Interviewer: The target is a NUDIX hydrolase from Actinomycetes, possibly just one domain of it: MVRRADGRVLCIRRRDDGTWQIPGGVLEAGEHIPAGLRREVLEETGLAVEPVRLTGVYLNVVRNVVALVFACRLASDAGEASTQTEESAEISWLTLDEIRQRSVPAFAIRVLDACADNAETAIRSHDGLNLIAAGLEGSIADAS

The starting design is a minibinder of 85 residues: SDEDEKEVNKALKYYEDELGYKPILLFETDYSDDDGNVLIIRGYLLPPKKSDDPADKKLVLFIKDFAGKKYELTFPASVKIKIVA

Here is the predicted structure of the unmutated complex.
Amino acid sequence: MVRRADGRVLCIRRRDDGTWQIPGGVLEAGEHIPAGLRREVLEETGLAVEPVRLTGVYLNVVRNVVALVFACRLASDAGEASTQTEESAEISWLTLDEIRQRSVPAFAIRVLDACADNAETAIRSHDGLNLIAAGLEGSIADAS
Amino acid sequence: SDEDEKEVNKALKYYEDELGYKPILLFETDYSDDDGNVLIIRGYLLPPKKSDDPADKKLVLFIKDFAGKKYELTFPASVKIKIVA
């Protein structure tokens, strides 16, 4: 999640399904997480970013995908965003209300979690559309 | 820190000695901010020693967030890991 000073969030519209989301992709074999975040955001938006903190962990129980979501900042030498890329039909800075309207609940919530003024990492399960309260209890063990 | 490494190693030894897995490091991330806060992530594949069934493999993530809170999250090894900004 990259948030501008006006409170707008960097989002892409996917070419394959037309849905709006924050940038991201699959971690490559042997790739360090900060390098992967910089690579994916650059490829999808043309912007250079740096990770700031982990904000949440999200399990899609239907697709078996774990998303590690980070708050990021623009690099000091970041240029202008691209108008489109190979994966992104559109790149825009959306308000939180626009994200709620244009994204399904399971993907909107990860933006809201990253904008929250709390240091705790959100841990949530979903089915690709809605949050699932019970799924995390069966698939995640707490360490203490 | 040495204490964080000891805790991860203790959990890995339990997976190996008591649960019968052979842990394999898949990825790691250590990230520090300018205030000295540290994010630690370790991802391990857990293939069972006595089974060749791919459905028996697990993935475990060890996470220490900037608040110092620790997580041990277990998933099927078929899970894909995405990074999202």
């Amino acid at each position: 999640m990259v948030r501008r000073a006006d409170g707008r969030v960097l989002c892409i519209r996917r070419r394959d399904d037309g849905t709006w989301q924050i940038p991201g992709g699959v971690l490559e074999a042997g790739e360090h997480i900060p390098a992967g975040l910089r690579r994916e955001v650059l490829e999808e938006t043309g912007l250079a970013v740096e990770p700031v903190r982990l904000t949440g962990v999200y399990l899609n129980v239907v697709r078996n995908v774990v998303a590690l979501v980070f708050a990021c900042r623009l690099a000091s030498d970041a240029g202008e965003a691209s108008t489109q890329t190979e994966e992104s039909a559109e790149i825009s800075w959306l308000t939180l209300d626009e994200i709620r309207q244009r994204s399904v609940p399971a993907f909107a919530i990860r933006v809201l979690d990253a904008c929250a003024d709390n240091a705790e990492t959100a841990i949530r399960s979903h089915d690709g559309l809605n949050l699932i309260a019970a799924g995390l209890e069966g698939s995640i063990a707490d360490a203490s | 820190s040495d204490e964080d490494e000891k805790e991860v190693n203790k959990a890995l030894k339990y997976y190996e000695d008591e649960l019968g897995y052979k842990p394999i490091l898949l990825f790691e991330t250590d990230y520090s901010d300018d205030d000295g806060n540290v994010l630690i992530i370790r991802g391990y594949l857990l293939p069972p020693k006595k089974s060749d069934d791919p459905a028996d493999k697990k993935l475990v993530l060890f996470i220490k967030d900037f608040a110092g809170k620790k997580y041990e999250l277990t998933f099927p090894a078929s899970v894909k890991i995405k990074i999202v900004a």

Where does it sit on the target?

Designer: Every structure and binding effect here is computed, with nothing measured. The binder's fifth strand forms backbone hydrogen bonds with target G25 and L27 on one side, and N64, V66, L68 and F70 on the other. Its first strand covers target I33 and P34, while its third and fourth strands and the loop between them reach target R53, L54 and T121.

Interviewer: What happens with the swap K70→W?

Designer: Binder K70, in the fourth strand, only grazes target D142. The mutant is expected to bind about as well as the start. Tryptophan rests against target S144, but that contact apparently adds little, so the starting sequence remains the working design, the one each new mutant is built on and compared with.

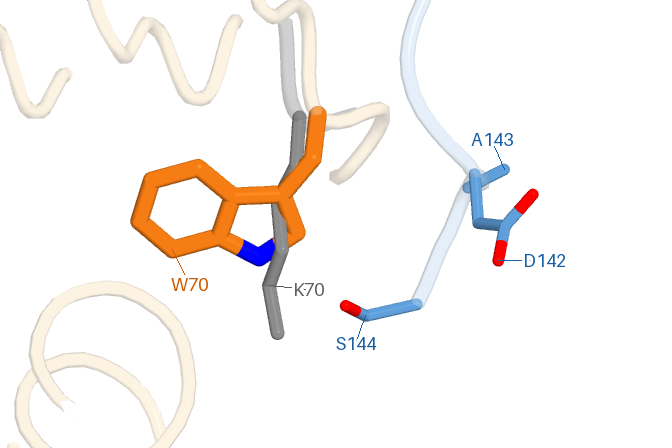
Binder K70→W beside target D142, A143 and S144, with the old side chain gray, the new one orange and target residues blue. The close-ups each come from a single predicted structure, whose polar contacts are dashed; some don't hold up in repeat predictions, and the text doesn't count them.

Interviewer: And I81→L, in the fifth strand?

Designer: Binder I81 lies against target L27 and L68, and pairs its backbone with L27. This swap is expected to hurt. Leucine keeps the backbone bond and the L68 contact, but its side chain trades target L27 for V66. Isoleucine branches closer to the backbone, which may suit both the strand and this space better.

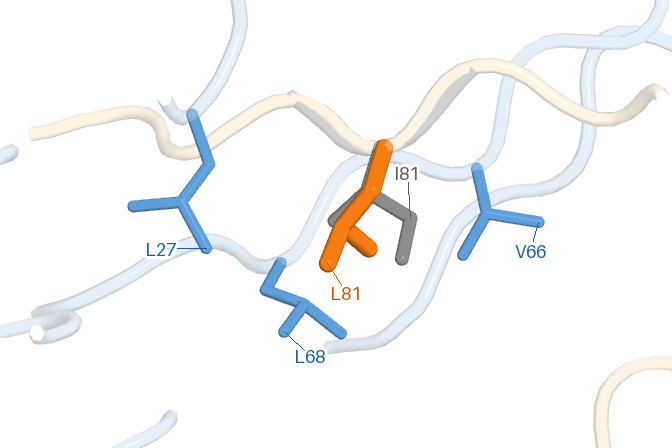
Binder I81→L among target L27, V66 and L68.

Interviewer: What does D65→P do?

Designer: Binder D65, in the third strand, hydrogen-bonds to target T121. Proline is expected to hurt. It hardly reaches T121, and nearby binder I63 and A67 lose their contacts with target L54 and A119, respectively. Proline restricts the backbone and has no amide hydrogen, so it may distort this whole stretch.

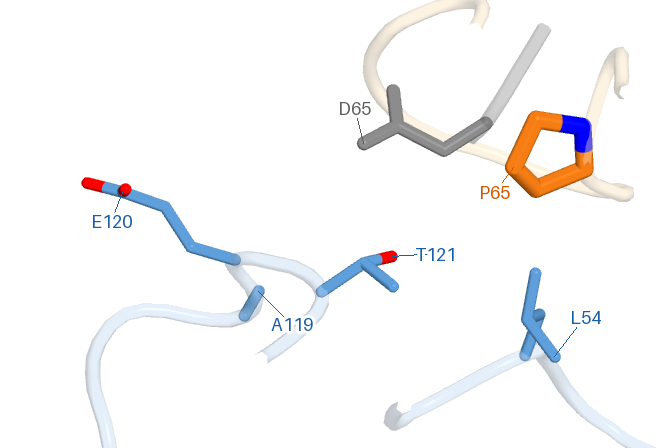
Binder D65→P with target L54, A119, E120 and T121.

Interviewer: F27→Y adds a hydroxyl to a ring. Where is that ring?

Designer: Binder F27 is in the first strand, against target L27 and I33. The addition is expected to hurt. Tyrosine keeps L27 but loses I33, perhaps because the ring shifts to keep its polar hydroxyl off a greasy surface.

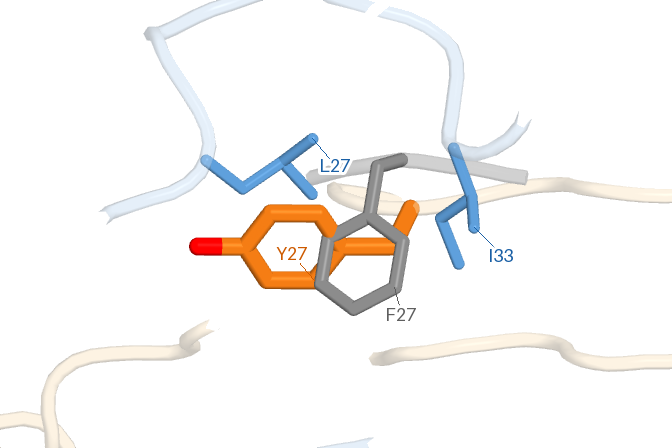
Binder F27→Y next to target L27 and I33.

Interviewer: How about T29→N, along the same strand?

Designer: Binder T29 touches target I33 and P34. Asparagine here is expected to hurt. It contacts target H32 and I33 and hydrogen-bonds to the I33 backbone, but leaves P34. Binder Y31, I63 and A67 also lose their contacts with target V52, L54 and A119, respectively. The new bond probably cannot repay the lost nonpolar packing.

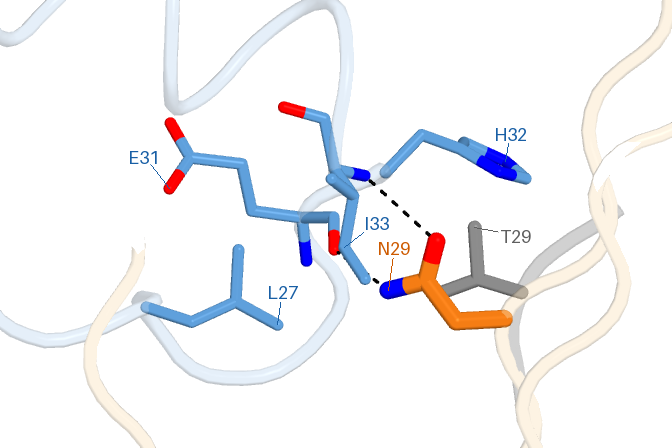
Binder T29→N, with the old binder laid onto the new pose, near target L27, E31, H32 and I33.

Interviewer: What comes of F66→Q?

Designer: Binder F66, in the loop after the third strand, leans on target R53. The swap is expected to help, and this mutant becomes the working design. Glutamine still lies along R53 and adds hydrogen bonds to the backbone of target V52 and L54. The likely gain is that its amide can pair with backbone groups that a phenyl ring cannot satisfy.

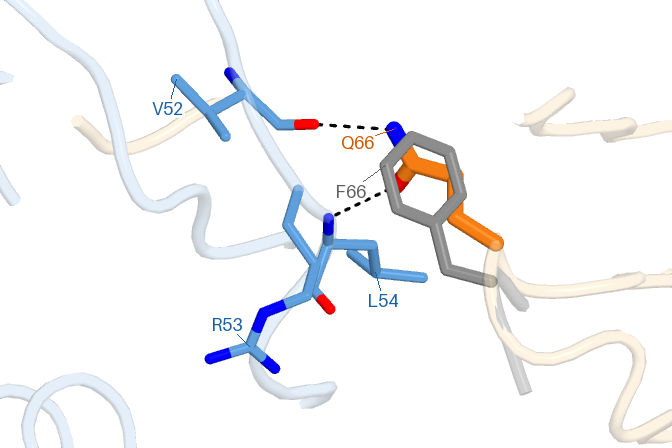
Binder F66→Q alongside target V52, R53 and L54.

Interviewer: With Q66 in the binder, what about I83→V?

Designer: Binder I83, in the fifth strand, nestles among target L27, I33, G36 and L37, with a backbone bond to G25. Shortening it is expected to hurt. Valine keeps the same partners, and binder A85 even gains a contact with target C72, so the contacts alone don't explain this. The smaller side chain may fill the pocket less snugly.

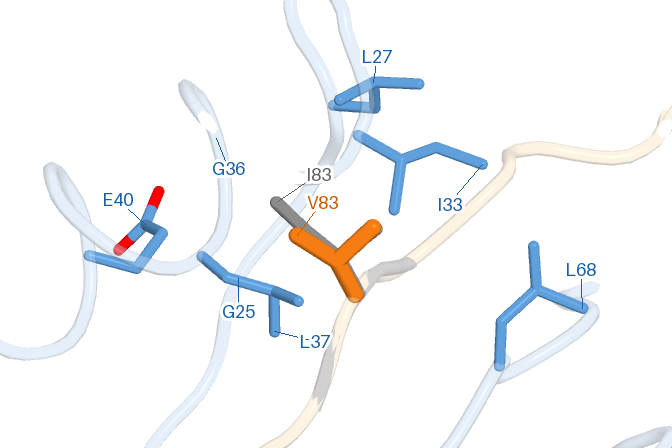
Binder I83→V amid target G25, L27, I33, G36, L37, E40 and L68.

Interviewer: How does P76→S fare?

Designer: Binder P76, in the fourth strand, only brushes target N64. Serine is expected to hurt. Its contact with N64 is just as faint, so the cause may lie within the binder, where proline could hold the chain in a useful shape.

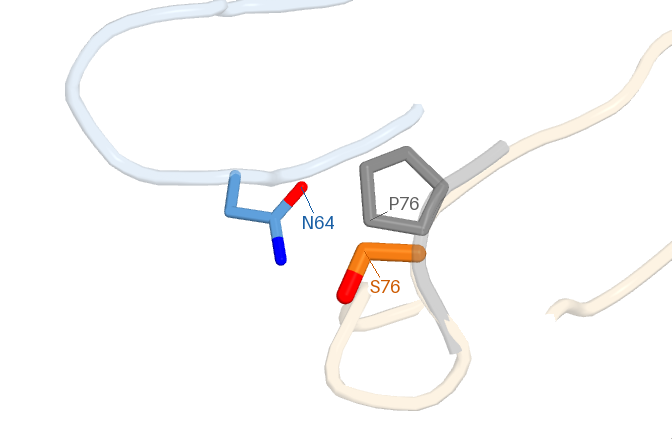
Binder P76→S near target N64.

Interviewer: E28→Q removes a charge. What follows?

Designer: Binder E28, in the first strand, has only a glancing contact with target H32. Neutralizing it is expected to hurt. Glutamine makes the same marginal contact, and nothing at the interface accounts for the difference.

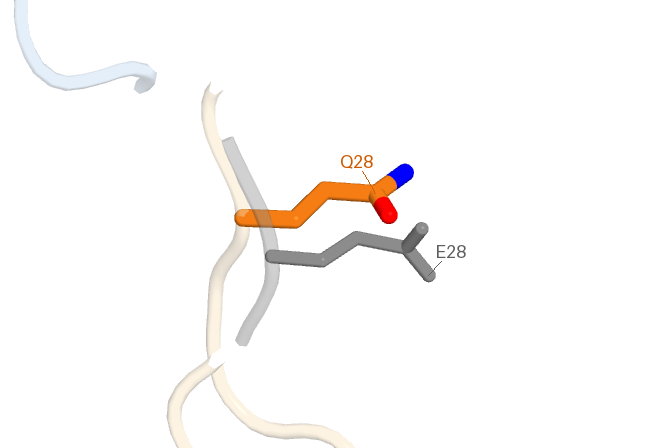
Binder E28→Q, with no target residue close enough to be drawn.

Interviewer: And P76→N?

Designer: The working design still has its proline, just within reach of target N64. This replacement is also expected to hurt. Asparagine engages N64 no more closely, so its amide seems to offer nothing in return for the lost ring.

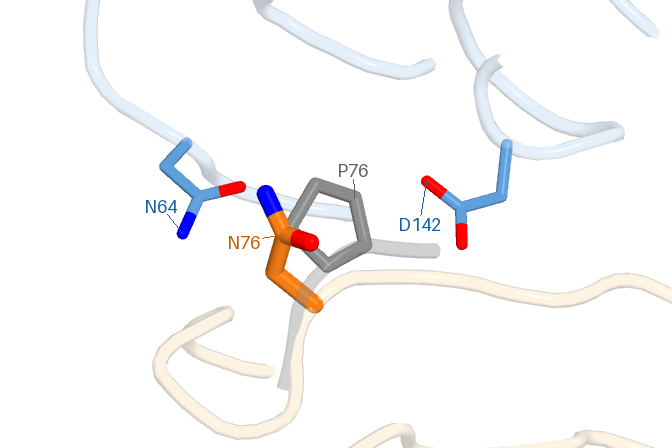
Binder P76→N with target N64 and D142.

Interviewer: What about a larger side chain there, P76→H?

Designer: Again the swap removes the proline that skims target N64, and again it is expected to hurt. Histidine scarcely meets N64 either. That serine, asparagine and histidine all fall short suggests that proline's backbone constraint is what matters.

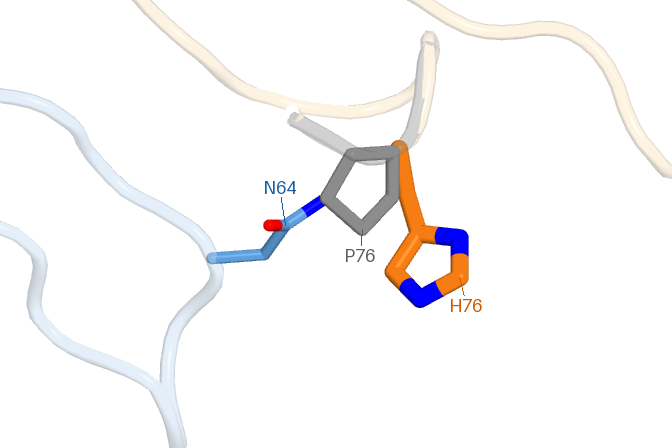
Binder P76→H beside target N64.

Interviewer: What is the prediction for Q66→A?

Designer: Binder Q66 hydrogen-bonds to the backbone of target V52 and L54 and rests on R53. Alanine is expected to hurt a great deal. The bonds disappear, and only a trace of the R53 contact survives. Phenylalanine offers packing, glutamine packing plus hydrogen bonds, and alanine almost nothing, so both features probably count.

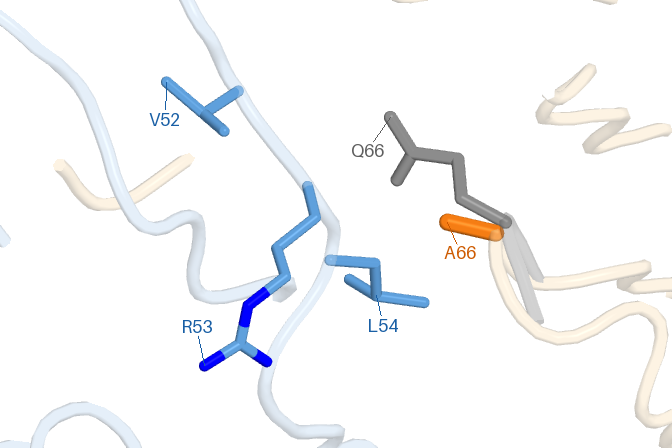
Binder Q66→A facing target V52, R53 and L54.

Interviewer: Back in the fifth strand, what does K82→M do?

Designer: Binder K82 lies against target G25, V26, V65 and A67, and its backbone pairs with V66 and L68. Methionine is expected to make little difference, so lysine stays. All those contacts persist, suggesting that lysine contributes through its hydrocarbon stem and backbone more than its charge.

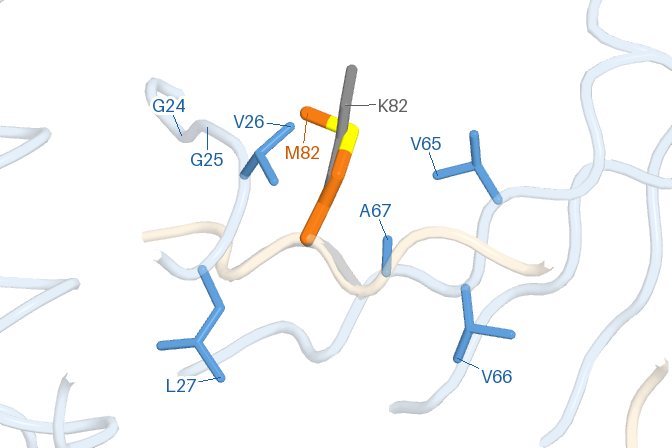
Binder K82→M among target G24, G25, V26, L27, V65, V66 and A67.

Interviewer: And K82→V?

Designer: This replaces the same lysine, between target G25 and V26 on one side and V65 and A67 on the other. Predicted binding is again about level, and the working design is unchanged. Even the short valine keeps the contacts and backbone bonds, so the part nearest the backbone probably does the work.

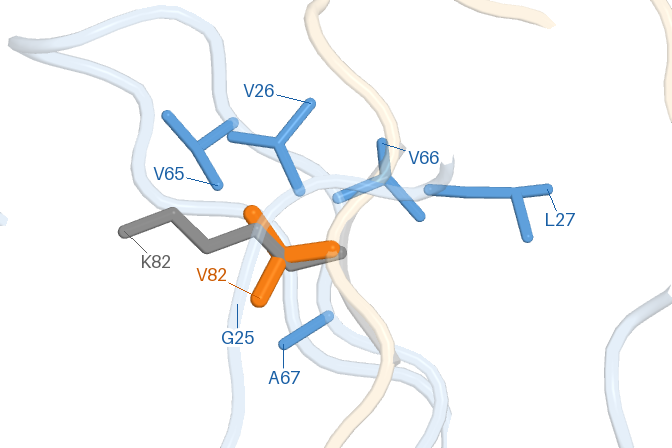
Binder K82→V with target G25, V26, L27, V65, V66 and A67.

Interviewer: What happens with T29→F?

Designer: Binder T29 sits against target I33 and P34. Phenylalanine is expected to help, and it joins Q66 in the working design. The ring keeps both partners and extends to target P51 and F70. Its surroundings adjust: binder I41 picks up target I33 and F70, and binder K69 meets target E120. Meanwhile, binder Y31 loses its hydrogen bond and packing with target P51, and binder L39 leaves target F70. Taken with the asparagine mutant, this suggests that the patch rewards broad nonpolar coverage.

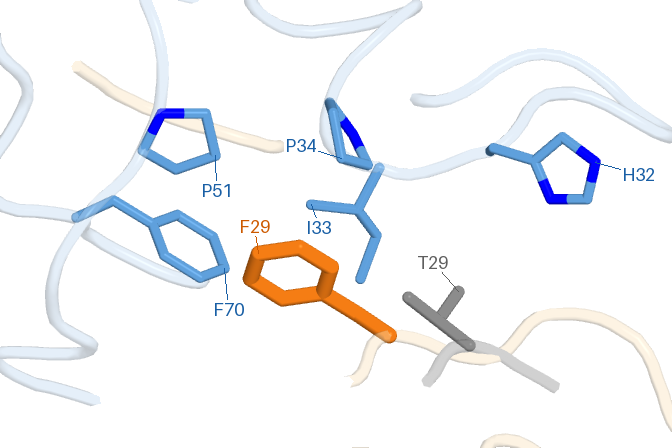
Binder T29→F beside target H32, I33, P34, P51 and F70.

Interviewer: How does D65→S compare?

Designer: In this working design, binder D65 lies against target T121 and hydrogen-bonds to both its side chain and its backbone. Serine is expected neither to help nor to hurt appreciably, so aspartate stays. It makes only slight contact with T121, and binder K69 comes away from target E120. Those bonds therefore look dispensable, which points to backbone distortion as the likelier problem with proline here.

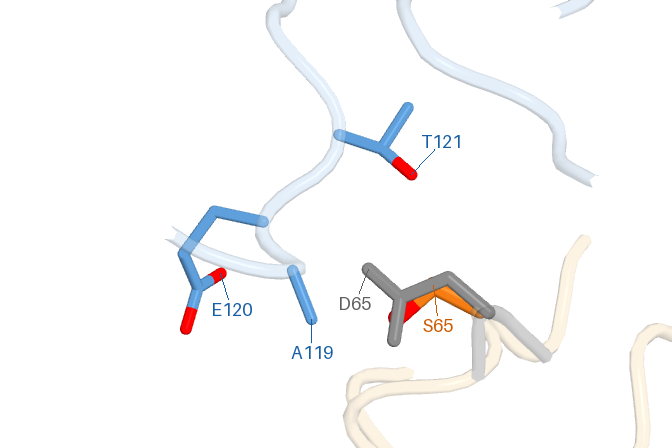
Binder D65→S near target A119, E120 and T121.

Interviewer: Which design comes out best overall?

Designer: The one carrying F66→Q and T29→F. It is predicted to bind far better than the start, and its interface is modelled with confidence. Its sequence is: SDEDEKEVNKALKYYEDELGYKPILLFEFDYSDDDGNVLIIRGYLLPPKKSDDPADKKLVLFIKDQAGKKYELTFPASVKIKIVA

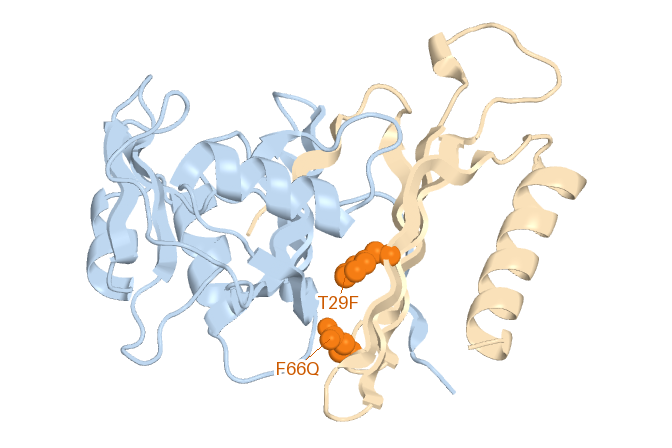
The whole final complex, with the target pale blue, the binder pale orange and the side chains from T29→F and F66→Q as orange spheres.

Interviewer: So what does this target want from a binder?

Designer: The predictions favor a strand, binder K80 through V84, that pairs its backbone with the target on both sides. Along it, they prefer isoleucine to leucine at 81 and to valine at 83, while 82 accepts lysine, methionine or valine. They favor phenylalanine at binder 27 and 29, covering the nonpolar surface of target L27, I33, P34, P51 and F70. At binder 66 they favor glutamine, long enough to lie on target R53 and able to hydrogen-bond to the backbone beside it.

Binder 70 tolerates tryptophan and 65 tolerates serine, with no predicted gain. The swaps to avoid, on these predictions, are tyrosine at binder 27, asparagine at 29, proline at 65 and especially alanine at 66. They also favor keeping binder P76 and E28, even though both make so little contact with the target.